Student: The target is an RNA-binding protein, or possibly one domain of it, and the binder is a 94-residue minibinder.

Target: MGDLWLGNIDEDTTDDEIREFLCKYGFPSFDSIKRVPGTGERPAAVVTFDSVEPHVLRRFQPRLHNMLWKDRKLVVQVMPERHEH

Starting binder: SLESNIKMRKEVGELIDELIKDVGELAKNAKTKRKKKDYKKARKILIEARKKIFKLSLWELHLALKIAAEAAAGKNKEKFEEIFQIINEEDEKQ

Predicted starting complex, target first:
Amino acid sequence: MGDLWLGNIDEDTTDDEIREFLCKYGFPSFDSIKRVPGTGERPAAVVTFDSVEPHVLRRFQPRLHNMLWKDRKLVVQVMPERHEH
Amino acid sequence: SLESNIKMRKEVGELIDELIKDVGELAKNAKTKRKKKDYKKARKILIEARKKIFKLSLWELHLALKIAAEAAAGKNKEKFEEIFQIINEEDEKQ
Repeated sequence: MGDLWLGNIDEDTTDDEIREFLCKYGFPSFDSIKRVPGTGERPAAVVTFDSVEPHVLRRFQPRLHNMLWKDRKLVVQVMPERHEH
Repeated sequence: SLESNIKMRKEVGELIDELIKDVGELAKNAKTKRKKKDYKKARKILIEARKKIFKLSLWELHLALKIAAEAAAGKNKEKFEEIFQIINEEDEKQ
């Protein structure tokens, strides 16, 4: 299971638009997405891939990090592995 | 290892102490009410993470610090990135 941090996404961007964008750049379709409150003027989300490990996500991350998307410089970072039971 | 995890948390805690000080100065000197509010929120998150530094999972610690970094609007980017690198290195050992 791997989690991807997406920061500085446009506030009006839908979950489907995020899915299509990530898939366009080689990610599988995510299994869940959570919007993260408290990030000020930089809306953010955590995207979860049930069957993709963090080390795999790290191979794709540089392709997207700092890319301009909807006139915003996108933050893409891989979260550490969750402690699962 | 347990020793590696404890060492990482001590090191990250010291960097968080520095961030609390730096972000506090940003809030004090903020030119807008919105930036001041966001910096204060970042500072509050950092203080709570510092208090729980030995109780939070790596994922929870990273999440809190990501939220704080975004609320700080890119300020102190190098110090936040140093912390994320330390956490990622510990995660890769496990």

Where do they meet?

Tutor: The target's site spans strands bearing Trp5 and Gln77, a loop from Val36 to Arg42, and a hydrophobic patch at Met79 and Pro80. The binder's third helix makes most of the contacts. All structures and outcomes here are computed, not measured. Each mutant is compared with its parent, the best design so far.

Student: Binder Glu81, in helix 4, has no stable contact. Would E81G bind less well than the parent?

Tutor: No, about as well, by prediction. Glycine makes no lasting contact either, and the parent stays.

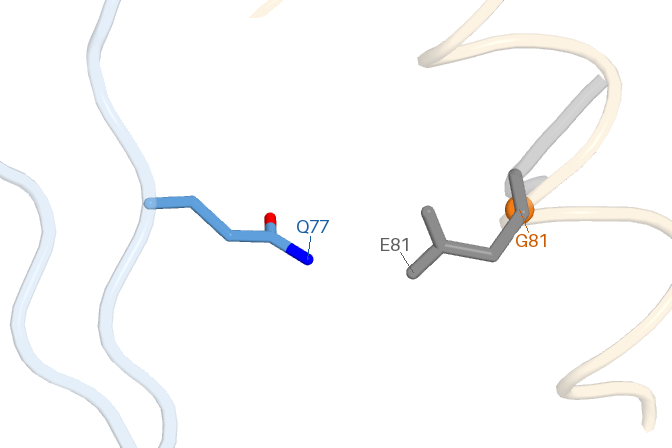
E81G near target Gln77, with the old side chain gray, the new orange and target residues blue. Throughout, dashed lines are the polar contacts of just the one model drawn; the description keeps to bonds found in a majority of the models.

Student: Binder Ile67, in helix 3, rests against target Trp5, Val36, Gly38 and Thr39. Does I67W+E81K favor or disfavor binding?

Tutor: It strongly disfavors predicted binding. No reliable complex emerges. Tryptophan may be too bulky for that spot, though its effect isn't isolated.

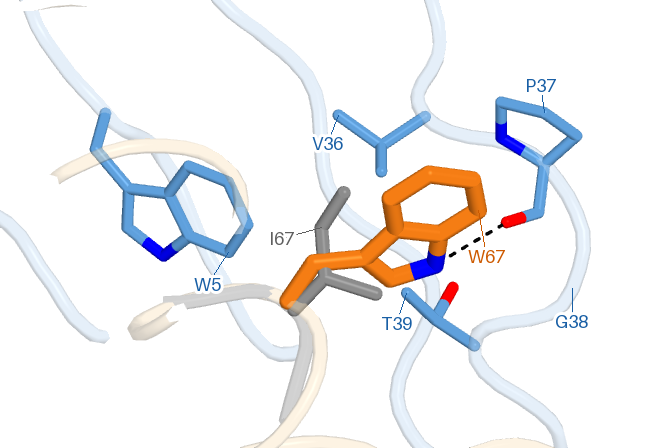
I67W beside target Trp5 and Val36 to Thr39.

Student: Binder Lys41 touches target Gly38, Trp59 meets target Asp3, Met79 and Arg82, and Asp91 pairs with target Arg58. Would K41N+W59I+D91Y tighten or loosen the grip?

Tutor: Loosen it greatly, in the prediction, leaving no convincing placement. Losing a broad ring, its hydrogen bond and a salt bridge together is probably too much.

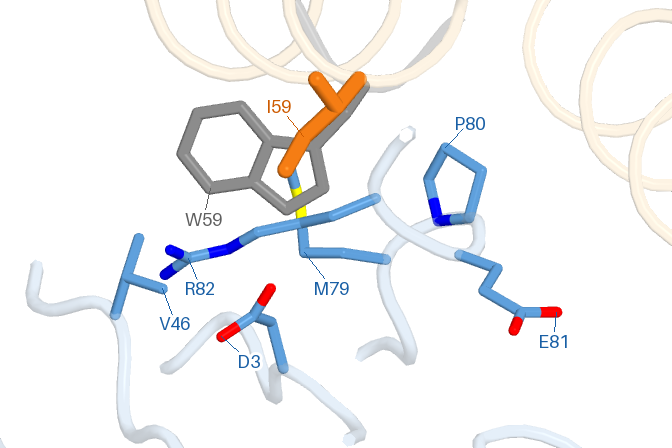
W59I overlaid on the parent's pose, near target Asp3, Met79 and Arg82.

Student: Binder Leu63, in helix 3, lies against target Trp5. Is binding up, down or flat with L63I?

Tutor: Down, as modelled. Isoleucine keeps Trp5 and adds target Met79, so the contacts don't explain the loss.

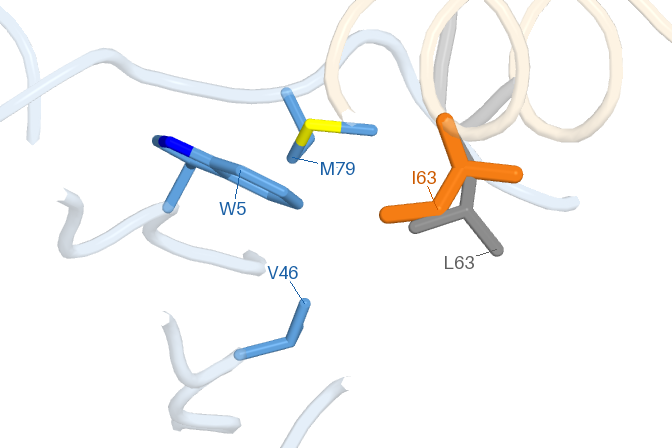
L63I beside target Trp5, Val46 and Met79.

Student: Would K41R, at the helix 2 contact with target Gly38, bind less well?

Tutor: No, predicted binding is similar, and the parent stays. Arginine preserves both the charge and that contact.

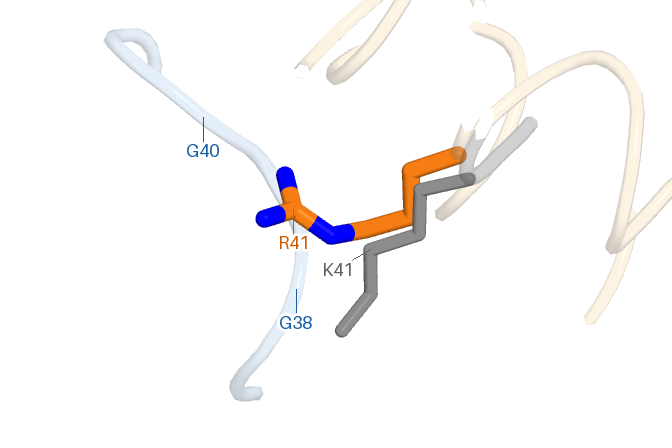
K41R near target Gly38 and Gly40.

Student: Binder Leu58 touches target Pro80, Ile67 sits between target Trp5 and the loop, and Lys93 has no regular partner. Does L58P+I67E+K93N favor binding?

Tutor: It is predicted to disfavor it heavily, with no dependable pose. Proline may disturb helix 3, and glutamate may bury a charge among nonpolar groups.

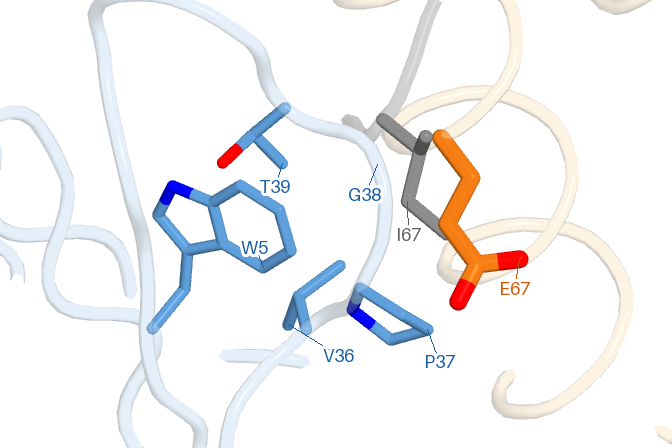
I67E beside target Trp5 and Val36 to Thr39.

Student: Binder Ala71, in helix 3, only grazes target Gly38 and Thr39. Would A71L tighten or loosen the grip?

Tutor: Tighten it, by prediction, making this the new parent. Leucine settles against Thr39, probably filling space alanine leaves empty, although binder Ile67 loses target Gly38.

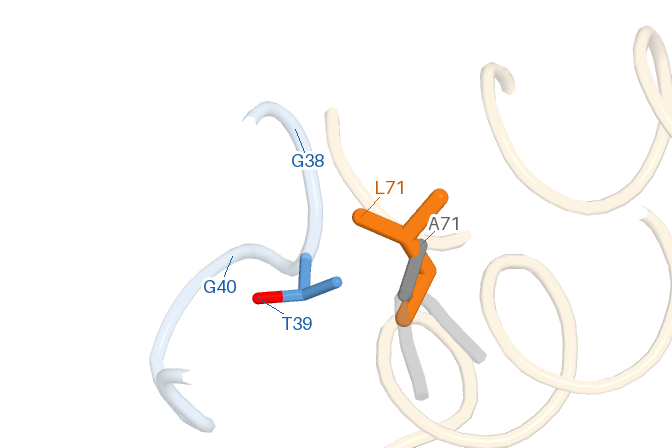
A71L beside target Gly38, Thr39 and Gly40.

Student: Binder Glu14 has no stable contact, Asp38 brushes target Gly40 and Glu41, and His62 meets target Met79 and Pro80. Up, down or flat for E14A+D38N+H62F?

Tutor: Predicted binding is far up, and all three carry forward. Phe62 keeps histidine's contacts and adds target Gln77, while Asn38 hydrogen-bonds to target Glu41. A nonpolar ring plausibly suits that patch, and a neutral amide avoids repulsion between acids, but neither can take sole credit.

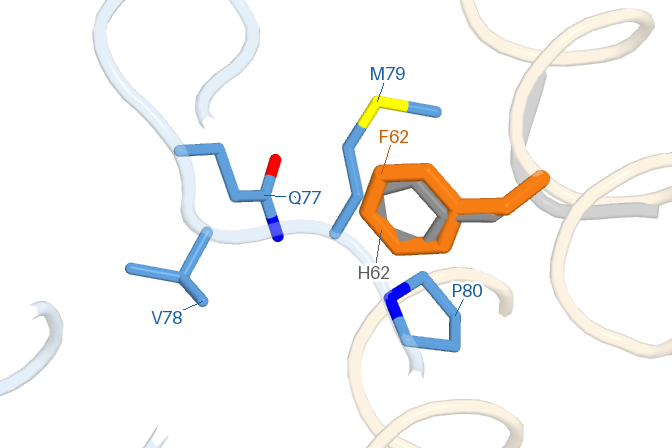
H62F beside target Gln77, Met79 and Pro80.

Student: Binder Lys66 contacts target Trp5 and Gln77, and Phe84 skims that glutamine. Binder Glu70 hydrogen-bonds to Trp5 and forms a salt bridge with target Arg42. Would K66E+E70I+F84Q bind less well?

Tutor: Yes, far less well, as computed. Ile70 still touches Trp5 but makes neither polar bond, and position 66 loses its hydrogen bond to Gln77. Binder Ile67 and Leu71 also leave target Thr39, suggesting a poorer fit along the helix.

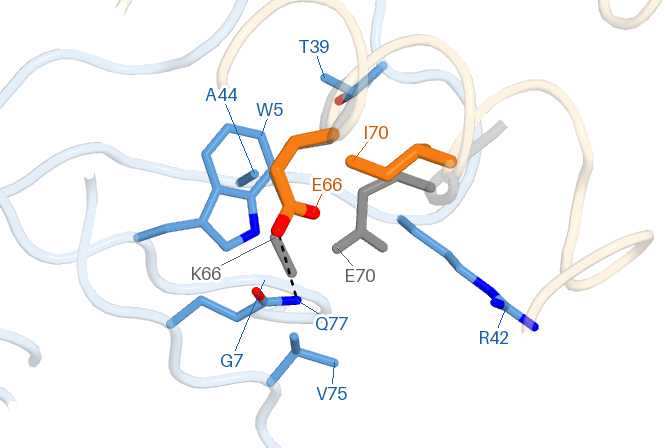
K66E+E70I near target Trp5, Arg42 and Gln77.

Student: Binder Ser57 sits in a loop without a steady partner. Does S57Q favor or disfavor binding?

Tutor: Neither, in the prediction, so it isn't kept. Glutamine just reaches target His83, probably too lightly to matter.

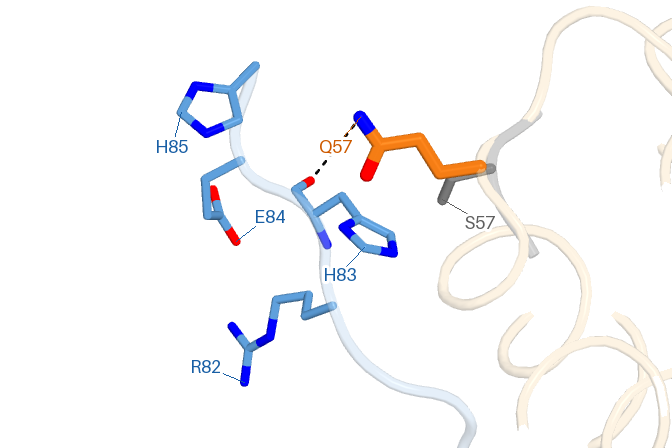
S57Q near target Arg82 to His85.

Student: L58G+E70L+E92F changes the binder's partners for target Pro80, for Trp5 and Arg42, and for Arg58, respectively. Tighter or looser?

Tutor: Much looser, as modelled. Glycine hardly reaches Pro80, and the salt bridges to both arginines vanish. Leu70 retains packing, hinting again that bulk cannot replace glutamate's polar bonds, though all three substitutions may contribute.

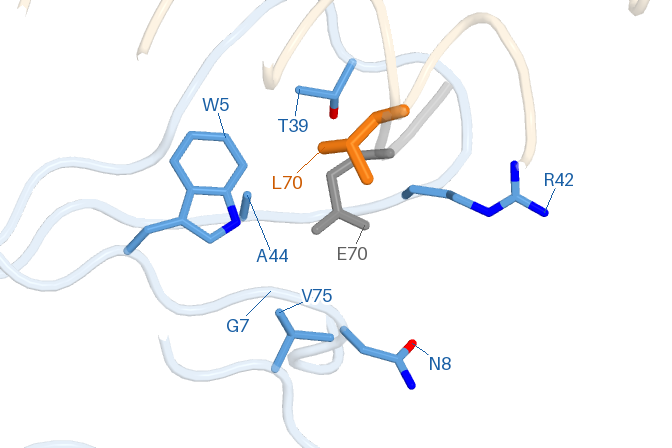
E70L beside target Trp5, Thr39 and Arg42.

Student: Binder Asn38 hydrogen-bonds to target Glu41, and Leu63 now touches target Trp5 and Met79. Up, down or flat for N38D+L63K?

Tutor: Flat, by prediction, so the parent stays. Asp38 puts like charges together, while Lys63 trades Trp5 for target Val36 and keeps Met79. Lysine's flexible hydrocarbon stem may fit where isoleucine, branched near the backbone, fares worse.

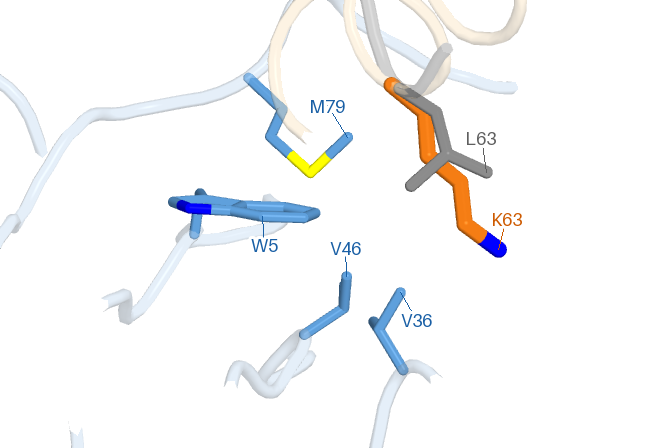
L63K near target Trp5, Val36 and Met79.

Student: Binder Phe62 covers target Gln77, Met79 and Pro80, and Ile87 grazes that proline. Would F62Y+I87V bind less well?

Tutor: Yes, it is expected to. Tyr62 loses Gln77, and binder Glu92 loses its bridge to target Arg58. The added hydroxyl may shift the fit, but the smaller valine could matter too.

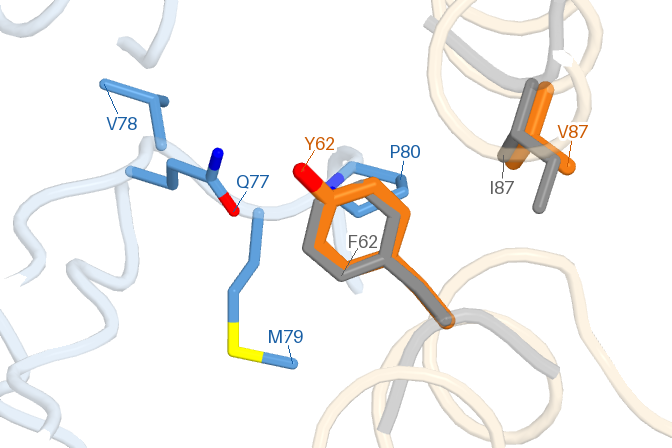
F62Y+I87V beside target Gln77 to Pro80.

Student: Binder Leu71 leans on target Thr39. Does L71T favor or disfavor binding?

Tutor: It disfavors predicted binding. Threonine hydrogen-bonds to the backbone of target Gly38, which apparently doesn't repay the lost leucine packing.

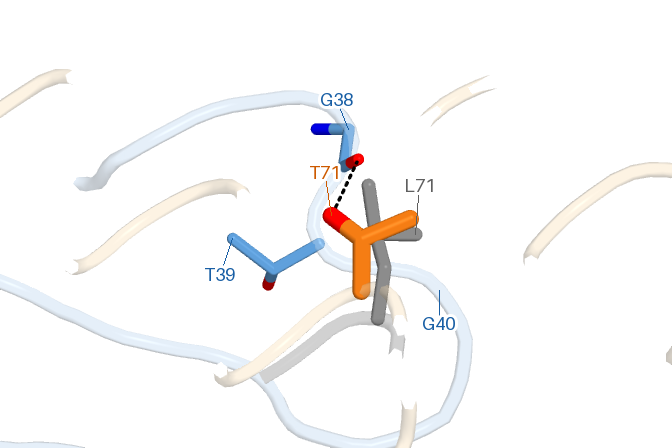
L71T beside target Gly38, Thr39 and Gly40.

Student: Binder Lys66 touches target Trp5 and hydrogen-bonds to target Gln77, while binder Lys77, in helix 4, has no stable contact. Would K66A+K77E tighten or loosen the grip?

Tutor: Tighten it, as computed, and both join the parent. Ala66 keeps only Trp5, while Glu77 forms a salt bridge with target Lys73. The charge reversal plausibly helps, though it isn't tested alone.

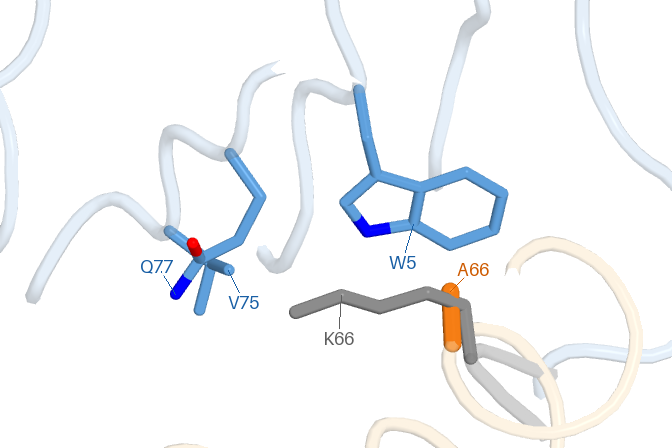
K66A near target Trp5, Val75 and Gln77.

Student: Binder Arg34 pairs with target Glu41, Ala66 touches target Trp5, and loop residue Gly74 brushes target Arg42. Up, down or flat for R34H+A66P+G74E?

Tutor: Far down, by prediction. Glu74 gains a bridge to Arg42, while His34 trades its bridge for a hydrogen bond. Pro66 still touches Trp5, but lacks a backbone amide hydrogen and may distort helix 3.

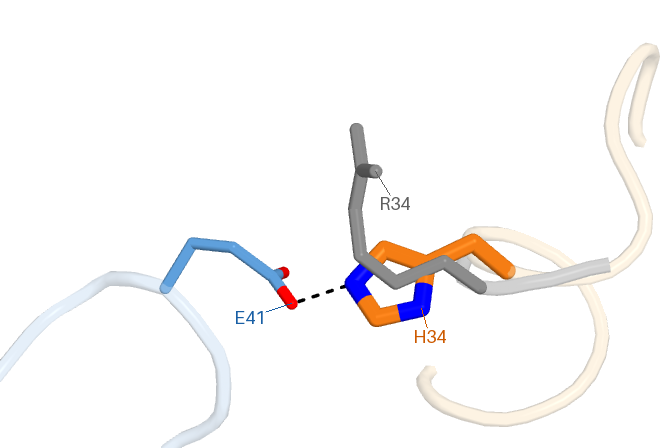
R34H beside target Glu41.

Student: Would R34K+A66L, at those same contacts with target Glu41 and Trp5, bind less well?

Tutor: No, about as well, as modelled, so the parent stays. Lys34 preserves the bridge, and Leu66 adds target Gln77 and Met79. Hydrogen bonds to the target's backbone are lost elsewhere, perhaps offsetting that packing.

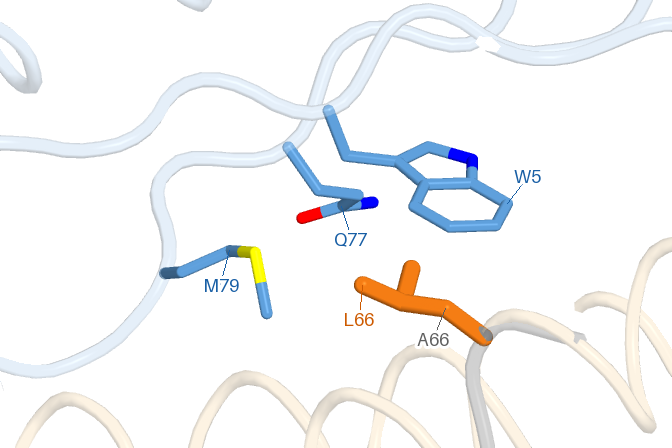
A66L beside target Trp5, Gln77 and Met79.

Student: Which design is best overall?

Tutor: The one carrying E14A+D38N+H62F+K66A+A71L+K77E. It has a confidently modelled interface and is predicted to bind far better than the start.

Final binder: SLESNIKMRKEVGALIDELIKDVGELAKNAKTKRKKKNYKKARKILIEARKKIFKLSLWELFLALAIAAELAAGKNEEKFEEIFQIINEEDEKQ

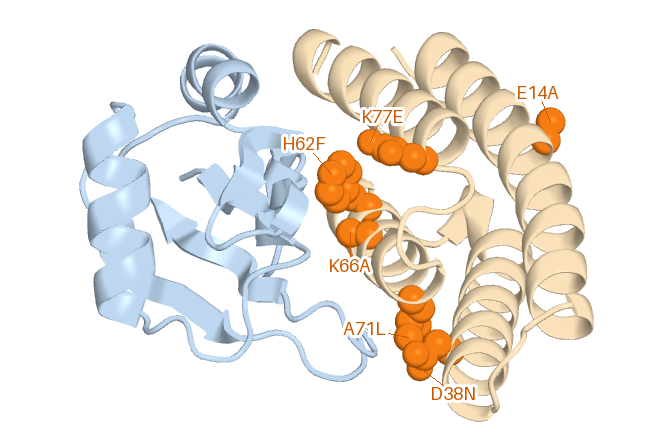
The final complex, with the target pale blue, the binder pale orange and substituted side chains as orange spheres.

Student: What does this target want from a binder?

Tutor: The predictions favor a largely nonpolar face on helix 3. Binder Leu58, Trp59 and Phe62 cover the target's Met79 and Pro80 patch, Leu63 and Ile67 meet target Trp5, and Leu71 reaches target Thr39 better than alanine or threonine. Position 66 accepts alanine or leucine. Within that face, they favor glutamate at 70, bonding to target Trp5 and Arg42.

Around the edge, they favor complementary charges: arginine or lysine at binder position 34 for target Glu41, an acid at 77 for target Lys73, and acids at 91 and 92 for target Arg58.

They disfavor isoleucine at 63. On the less certain evidence of combined substitutions, they also argue against proline in helix 3, tryptophan or glutamate at 67, tyrosine at 62, and nonpolar replacements for the acids that pair with the target's arginines.